# Side-chain preferences of a minibinder against a bacterial DksA/TraR zinc finger protein

Target, a bacterial zinc finger DksA/TraR C4-type domain-containing protein: MDSLAREARDALVQRGERLRSRARPPPSVPEPGSLLSEAERQELLDIDAALQRIAGGQFGRCERCGGAMGRHRLRAIPEARYCMTCATLGR

Starting design, a minibinder of 93 residues: SALGRALRRARRLLERGPGYAPEIHRVIRRIERLFAADPRFDPELAFLAKELRLKHERMVAAGRTRRSHRHFAALAFRFLPVFEEELREVEAQ

Predicted complex (target, then binder):
Amino acid sequence: MDSLAREARDALVQRGERLRSRARPPPSVPEPGSLLSEAERQELLDIDAALQRIAGGQFGRCERCGGAMGRHRLRAIPEARYCMTCATLGR
Amino acid sequence: SALGRALRRARRLLERGPGYAPEIHRVIRRIERLFAADPRFDPELAFLAKELRLKHERMVAAGRTRRSHRHFAALAFRFLPVFEEELREVEAQ
């Protein structure tokens, strides 16, 4: 795993842990519902999917076109699913 | 440089809170334009700044709160170091 992928993995793990800690109710709460907004739940899904791509050696590949994403985008948005072009087409 | 000043101004405004949304929008547009106008920069940087501007516009349209501002600022603080590093590398050439 190269240094860009390792940097992304560490950042994504930390962000995911922070989001999951906010979702955890206290032990005595009788209603276990999620405390995350829909946007925050989607962020966790994107984080987990990106961690799976890193583990599988697919980090940095656009899910739509298969093309490699640029390093600047991956440093800013390691959870990105789509390259710049595909992201502007409707996501 | 003009880009360096814009990046520093963006940091200051983001730290101040949701009351500065018009100023934040303007400085992100300036960063976008400065990257686009200078061929020394990878075109990806102008597109990243545009993506940040569009996300800011959506946050403002949905109603800016202290929480939505913190969420946007956290995102912006992931972009700024990438912009700053690239500016430093280009200026060192």
């Amino acid at each position: 795993m190269d240094s860009l992928a390792r940097e992304a993995r560490d950042a994504l793990v930390q962000r995911g842990e922070r989001l999951r800690s906010r979702a955890r109710p206290p032990p005595s709460v009788p209603e276990p519902g999620s405390l995350l907004s829909e946007a925050e739940r989607q962020e966790l899904l994107d984080i987990d999917a990106a961690l799976q791509r890193i583990a599988g050696g697919q980090f940095g590949r656009c899910e739509r076109c298969g093309g490699a994403m640029g390093r600047h985008r991956l440093r800013a948005i390691p959870e990105a699913r789509y390259c710049m072009t595909c992201a502007t087409l409707g996501r | 440089s003009a880009l360096g000043r814009a990046l520093r101004r963006a940091r200051r405004l983001l730290e101040r809170g949701p009351g500065y949304a018009p100023e934040i929008h303007r400085v992100i547009r300036r960063i976008e334009r400065l990257f686009a106008a200078d061929p020394r920069f990878d075109p990806e940087l102008a597109f990243l700044a545009k993506e940040l501007r569009l996300k800011h516009e959506r946050m403002v349209a949905a109603g800016r709160t202290r929480r939505s501002h913190r969420h946007f600022a956290a995102l912006a603080f992931r972009f700024l170091p990438v912009f700053e590093e690239e500016l430093r590398e280009v200026e060192a050439q």

The site centres on the target's Gly70 to Glu79, a largely helical stretch in which His72, Ala76 and Ile77 lie among the basic Arg71, Arg73 and Arg75. The binder's helix 3 meets Gly70, His72, Arg73 and the nearby Met84 of the target. Its helix 4 crosses target His72, Ala76 and Ile77, with salt bridges on either side.

All structures and binding effects described here are computed, and laboratory measurements might not agree with them. Each mutant is made from the best design so far and compared with it.

## Helices 3 and 4 around target His72 and Arg75

The first mutant has histidine in place of Val82, a helix 4 residue that rests against target His72, Arg75 and Ala76. The mutation is predicted to diminish binding and is not kept. The histidine still touches Arg75 and Ala76 and hydrogen bonds to the Arg75 backbone, but it loses His72, and binder Glu86 loses its salt bridge to target Arg71. A larger, polar ring probably fits this spot less well than valine.

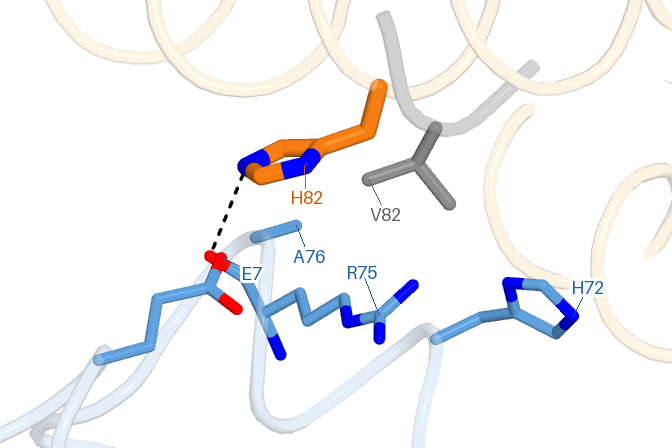
Histidine (orange) in place of binder Val82 (gray), with target Glu7, His72, Arg75 and Ala76 in blue. The close-ups each come from a single predicted structure, whose polar contacts are dashed; the text follows the consensus of the predictions, so the two can differ.

On helix 3, binder Glu44 lies against target Gly70, His72 and Arg73 and hydrogen bonds to the backbone of His72 and Arg73. Tyrosine in place of Glu44 is predicted to diminish binding sharply. The mutant cannot be placed reliably on the target, so its contacts are unknown. A carboxylate is a good partner for backbone NH groups, and a bulky ring may both forfeit those bonds and crowd the site.

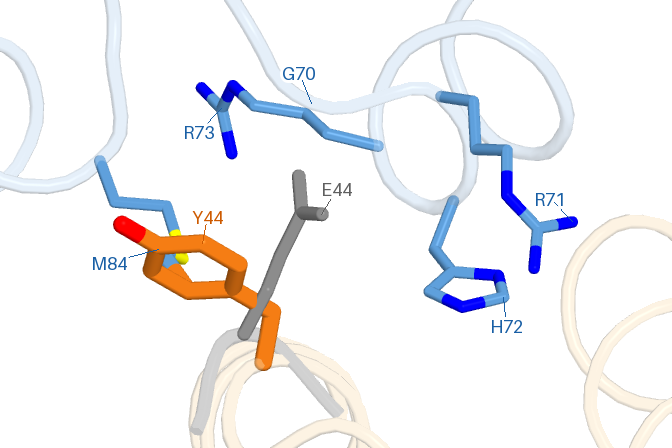
Tyrosine in place of binder Glu44, with target Gly70, Arg71, His72, Arg73 and Met84.

Arginine in place of Glu85 reverses the charge of a helix 4 residue that forms a salt bridge with target Arg75. Predicted binding stays about the same, and the glutamate is retained. The arginine sits near the like charge of Arg75 but pairs with target Glu7. Elsewhere, binder Glu51 reaches target Met84, and binder Glu86 gives up its bridge to target Arg71. These gains and losses may roughly cancel.

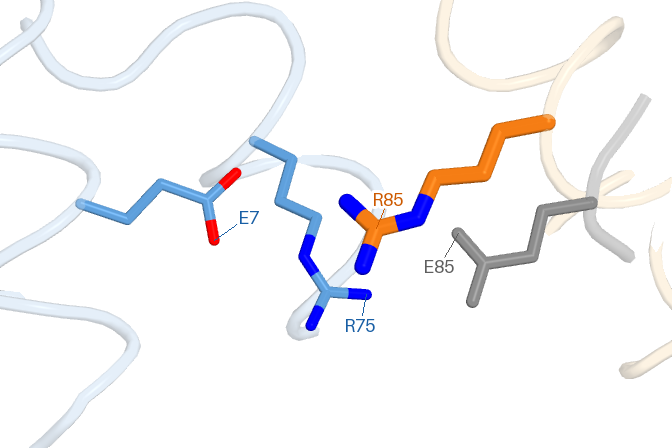
Arginine in place of binder Glu85, with target Glu7 and Arg75.

Threonine in place of Glu44 shortens the binder side chain that bonds to the backbone of target His72 and Arg73. This mutation is predicted to diminish binding and is set aside. Threonine only grazes His72. Although it can form hydrogen bonds, it is probably too short to reach the backbone groups that glutamate engages.

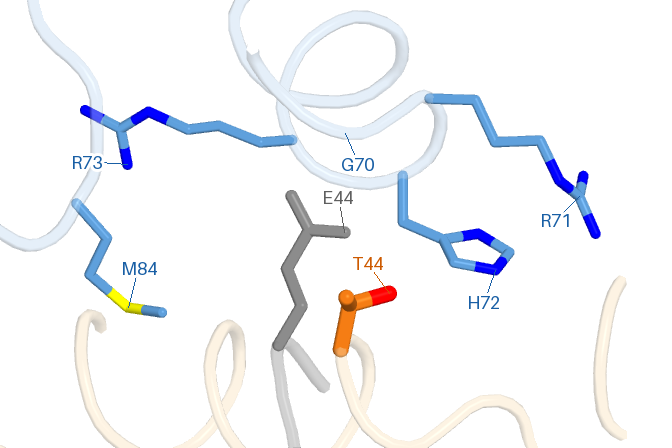
Threonine in place of binder Glu44, with target Gly70 to Arg73 and Met84.

One turn along helix 3, binder Leu48 contacts target His72, Arg73 and Met84. With glutamate in place of Leu48, predicted binding is essentially unchanged, and leucine stays. The glutamate trades that packing for a salt bridge to Arg73, and the binder shifts on the target. Binder Glu44 gains a hydrogen bond to the target's Arg71 backbone, while binder Glu51 and Arg78 settle against target Met84 and Ala76, respectively. The new interactions appear to make up for the lost nonpolar contact.

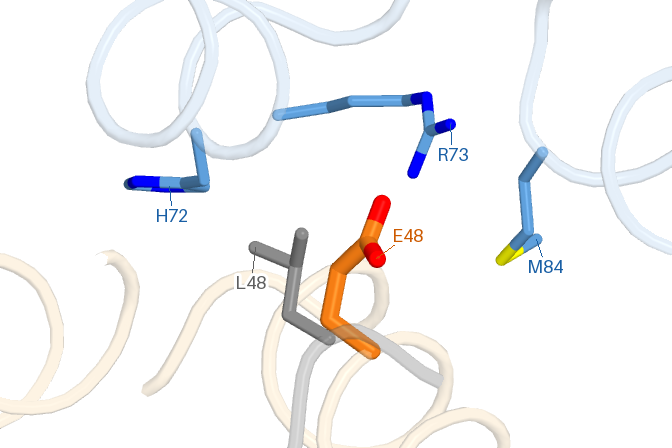
Glutamate in place of binder Leu48, with target His72, Arg73 and Met84.

## The flank near target Glu43 and the helix 2 scaffold

Binder His71, on helix 4, makes only glancing contact with target Glu43. Arginine in place of His71 has little predicted effect on binding and is not adopted. Despite the acidic residue nearby, the arginine finds no lasting partner on the target. Proximity of opposite charges does not ensure a salt bridge.

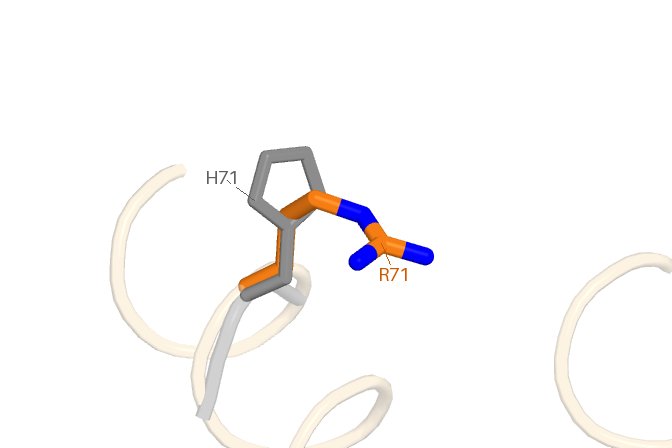
Arginine in place of binder His71, with the old binder laid onto the new pose and no target residue near enough to draw.

Alanine in place of Val27 trims a residue of binder helix 2 that has no persistent contact with the target. The prediction is for similar binding, so valine remains. Alanine does not engage the target either, which is the likely reason the change matters so little.

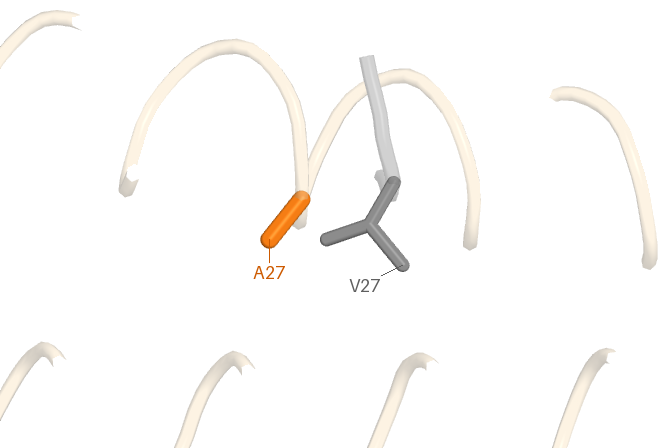
Alanine in place of binder Val27, with no target residue close enough to show.

## The face spanning target Gly70 to Met84

Leucine in place of Glu44 puts a nonpolar side chain of similar size where the binder hydrogen bonds to the backbone of target His72 and Arg73. It is predicted to diminish binding greatly. As with tyrosine, no dependable bound arrangement emerges. Leucine may cover polar backbone groups without satisfying them, a penalty that the smaller threonine could partly escape.

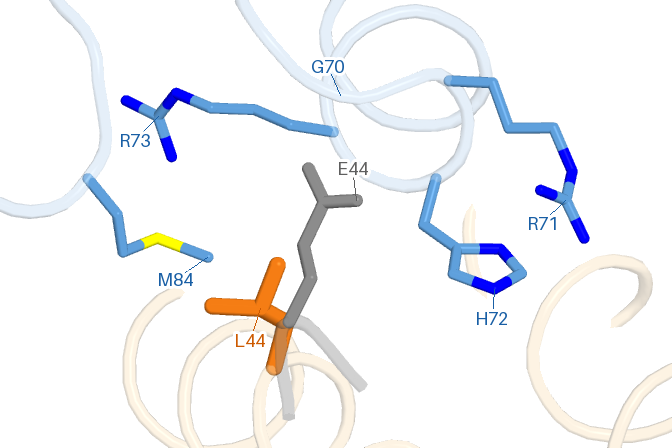
Leucine in place of binder Glu44, with target Gly70 to Arg73 and Met84.

Another mutant carries tyrosine in place of Val82, the binder residue seated among target His72, Arg75 and Ala76. Predicted binding is strongly diminished. Tyrosine keeps Arg75 and Ala76 but loses His72. Over on helix 3, binder Leu48 now meets target Ala76 and Ile77, while binder Glu44 loses its contact with Gly70 and its bond to the His72 backbone. Together with the histidine result, this suggests that space at position 82 is limited and that a large ring disturbs the seating of the neighbouring helix.

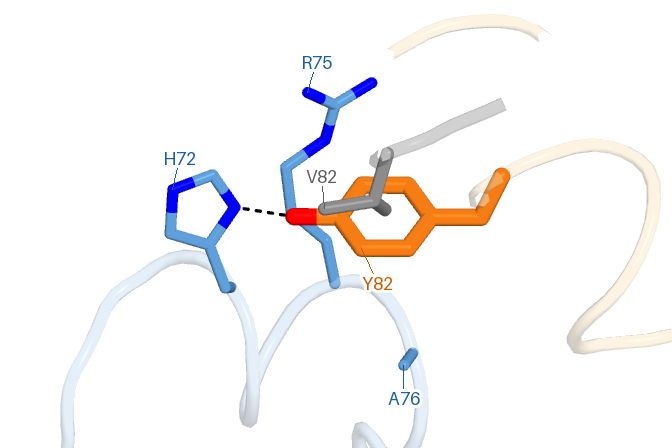
Tyrosine in place of binder Val82, with target His72, Arg75 and Ala76.

Binder Phe47, on helix 3, leans on target Met84. Valine in place of Phe47 leaves predicted binding about level and is not carried forward. The valine still touches Met84, as binder Glu51 now does, and the salt bridge from binder Glu86 to target Arg71 is lost. The aromatic ring seems dispensable here.

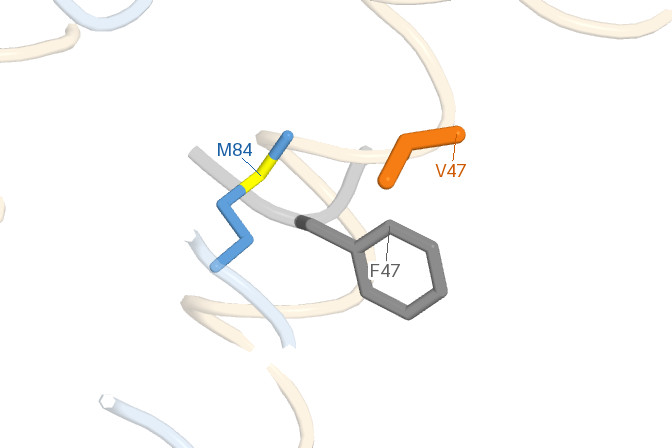
Valine in place of binder Phe47, with target Met84.

Glutamate in place of Phe77 adds a negative charge to binder helix 4 at a position with no stable target contact. Binding is predicted to be much as before, and phenylalanine stays. The glutamate also makes no regular contact, so it is presumably too far from the target's arginines to benefit from them.

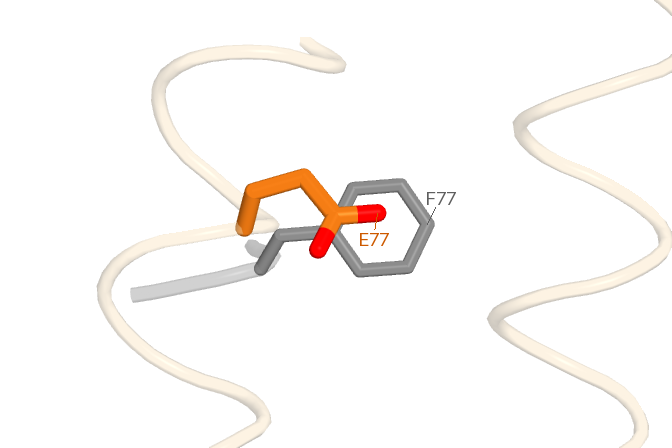
Glutamate in place of binder Phe77, with no target residue within drawing range.

Glutamine in place of Leu48 brings a neutral, polar group to the binder position that touches target His72, Arg73 and Met84. The mutation is predicted to diminish binding severely, and the arrangement of the complex becomes uncertain. Glutamate has nearly the same shape and is tolerated here, which points to charge as the difference. Both probably sacrifice leucine's nonpolar packing, but only glutamate can compensate with a salt bridge to Arg73.

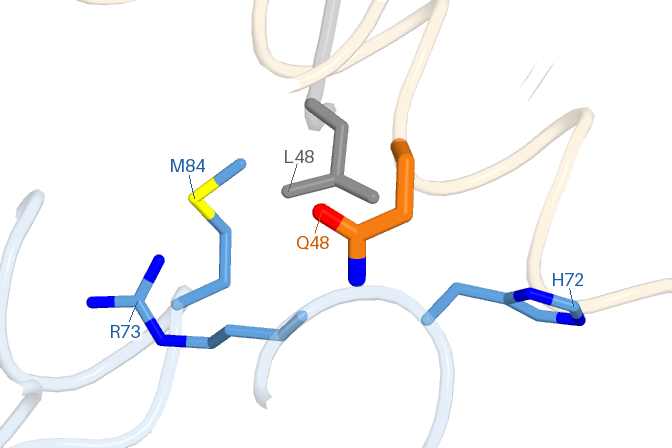
Glutamine in place of binder Leu48, with target His72, Arg73 and Met84.

With tyrosine in place of Glu85, the binder gives up the charge that pairs with target Arg75. No appreciable change in binding is predicted, and the starting design remains the best design so far. The tyrosine has no steady partner. Binder Asp42 takes over from Glu86 in bridging to target Arg71, and binder Leu75 comes against target Ile77. As the arginine mutant also suggests, the bridge from position 85 appears replaceable.

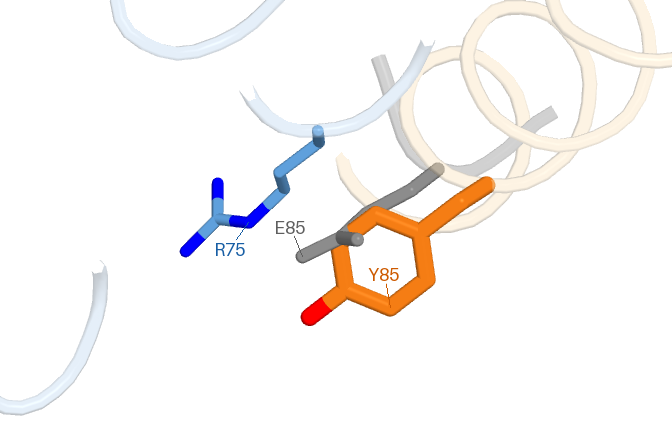
Tyrosine in place of binder Glu85, with target Arg75.

Glutamine in place of Phe47 exchanges the binder's ring beside target Met84 for a flexible amide. This mutation is predicted to boost binding, and the mutant becomes the best design so far. Glutamine maintains the Met84 contact, and binder Glu44 gains a hydrogen bond to the backbone of target Arg71. Since valine brings no gain, removing the ring is unlikely to be the whole explanation. A longer, polar side chain may let helix 3 settle more favorably.

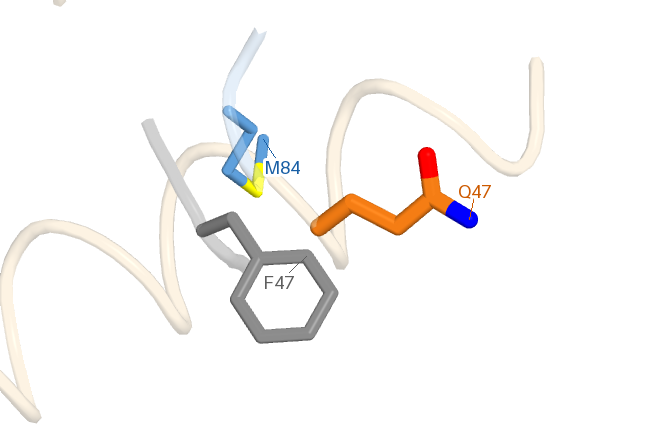
Glutamine in place of binder Phe47, with target Met84.

## Contacts with target Ala76, Ile77 and His72

On helix 4, binder Phe79 covers target Ala76 and Ile77. Valine in place of Phe79, added to the Gln47 design, is predicted to boost binding, and both mutations are carried forward. Valine touches only Ala76. Binder Arg67 gains a hydrogen bond to the backbone of target Leu35 and, as in the starting design, pairs with target Glu40 near the like charge of Arg22.

On helix 3, Glu44 loses its bond to target Arg71, Gln47 leaves target Met84, and Leu48 leaves target His72. The smaller side chain may allow helix 4 to sit better along the target, though these mixed contact changes do not fully explain the gain.

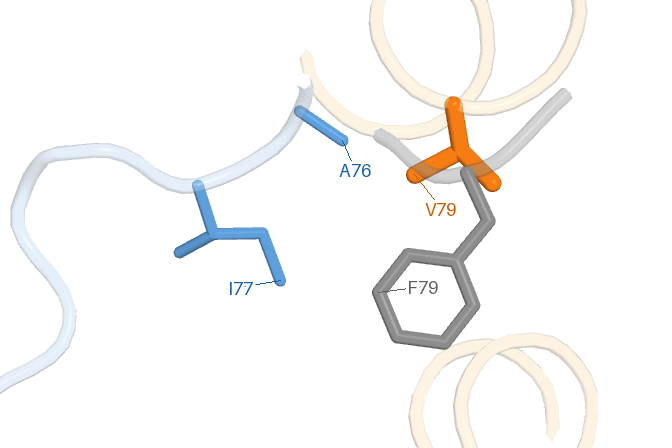
Valine in place of binder Phe79, with target Ala76 and Ile77.

In the best design so far, binder Glu44 touches target Gly70 and His72 and bonds to the Arg73 backbone. Threonine in place of Glu44 is predicted to leave binding about the same in this setting, and glutamate is retained. Threonine again only brushes His72, so its own contacts do not explain why it is costly in the starting design and tolerated here. With Gln47 and Val79 present, the interface may depend less on position 44.

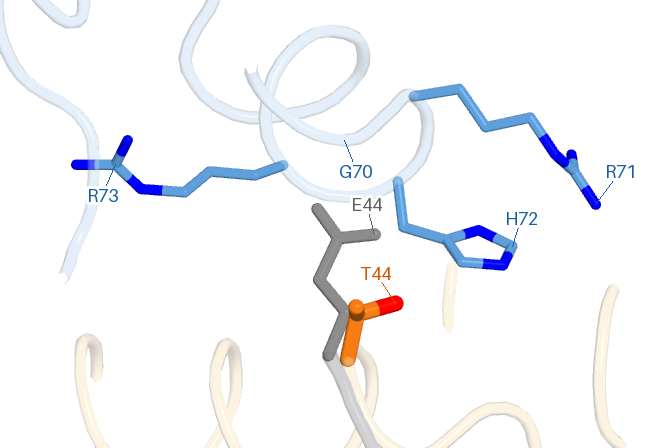
Threonine in place of binder Glu44, with target Gly70, Arg71, His72 and Arg73.

Alanine in place of Glu86 truncates a helix 4 residue that, in this design, touches target His72 without bridging to Arg71. Predicted binding hardly moves, and the mutation is not kept. Alanine makes no sustained contact with the target, which implies that the glutamate's contact with His72 contributes little.

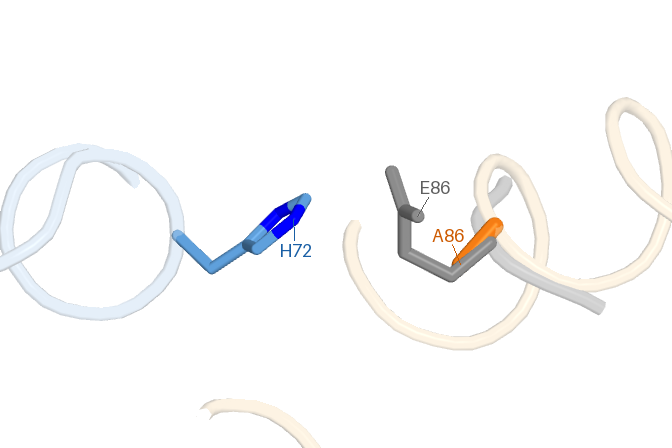
Alanine in place of binder Glu86, with target His72.

## The interface as a whole

The best design overall has glutamine in place of Phe47 and valine in place of Phe79. Together these mutations are predicted to boost binding greatly over the starting design, and the interface is modelled with confidence.

Final sequence: SALGRALRRARRLLERGPGYAPEIHRVIRRIERLFAADPRFDPELAQLAKELRLKHERMVAAGRTRRSHRHFAALAFRVLPVFEEELREVEAQ

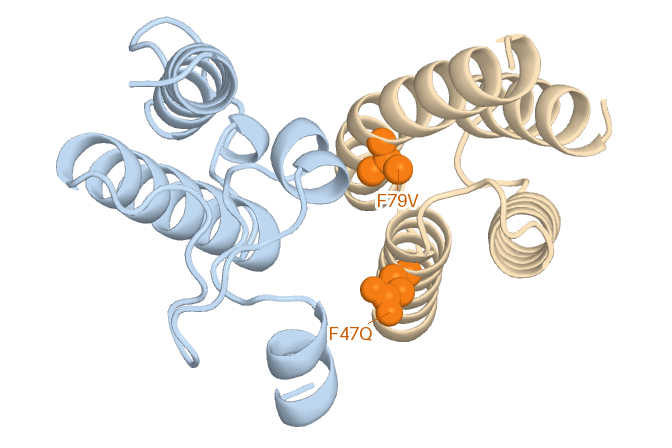
The whole final complex, with the target in pale blue, the binder in pale orange, and the changed side chains Gln47 and Val79 as orange spheres.

The predictions favor a binder that surrounds target His72 and Arg73 with closely fitted side chains, particularly at binder positions 44, 48 and 82. At 44 they favor glutamate, which can hydrogen bond to the target backbone. Leucine and tyrosine are strongly disfavored in the starting design, and threonine is tolerated only in the design with Gln47 and Val79. Position 48 accepts either leucine for packing or glutamate for pairing with target Arg73, whereas glutamine is to be avoided. Position 82 favors compact valine over the rings of histidine and especially tyrosine.

Beside this centre, the predictions prefer polar, flexible glutamine at binder position 47 and small, nonpolar valine at 79 to phenylalanine at either. The final model extends along helix 4, where binder Arg67 and Arg78 pair with target Glu40 and Glu79 and binder Leu75 meets target Ile77, although no mutant tests these positions. The substitutions tried at binder positions 27, 71, 77, 85 and 86 make little predicted difference, so a good fit against the target's His72 to Ile77 stretch appears to count for more than adjusting charges around its edge.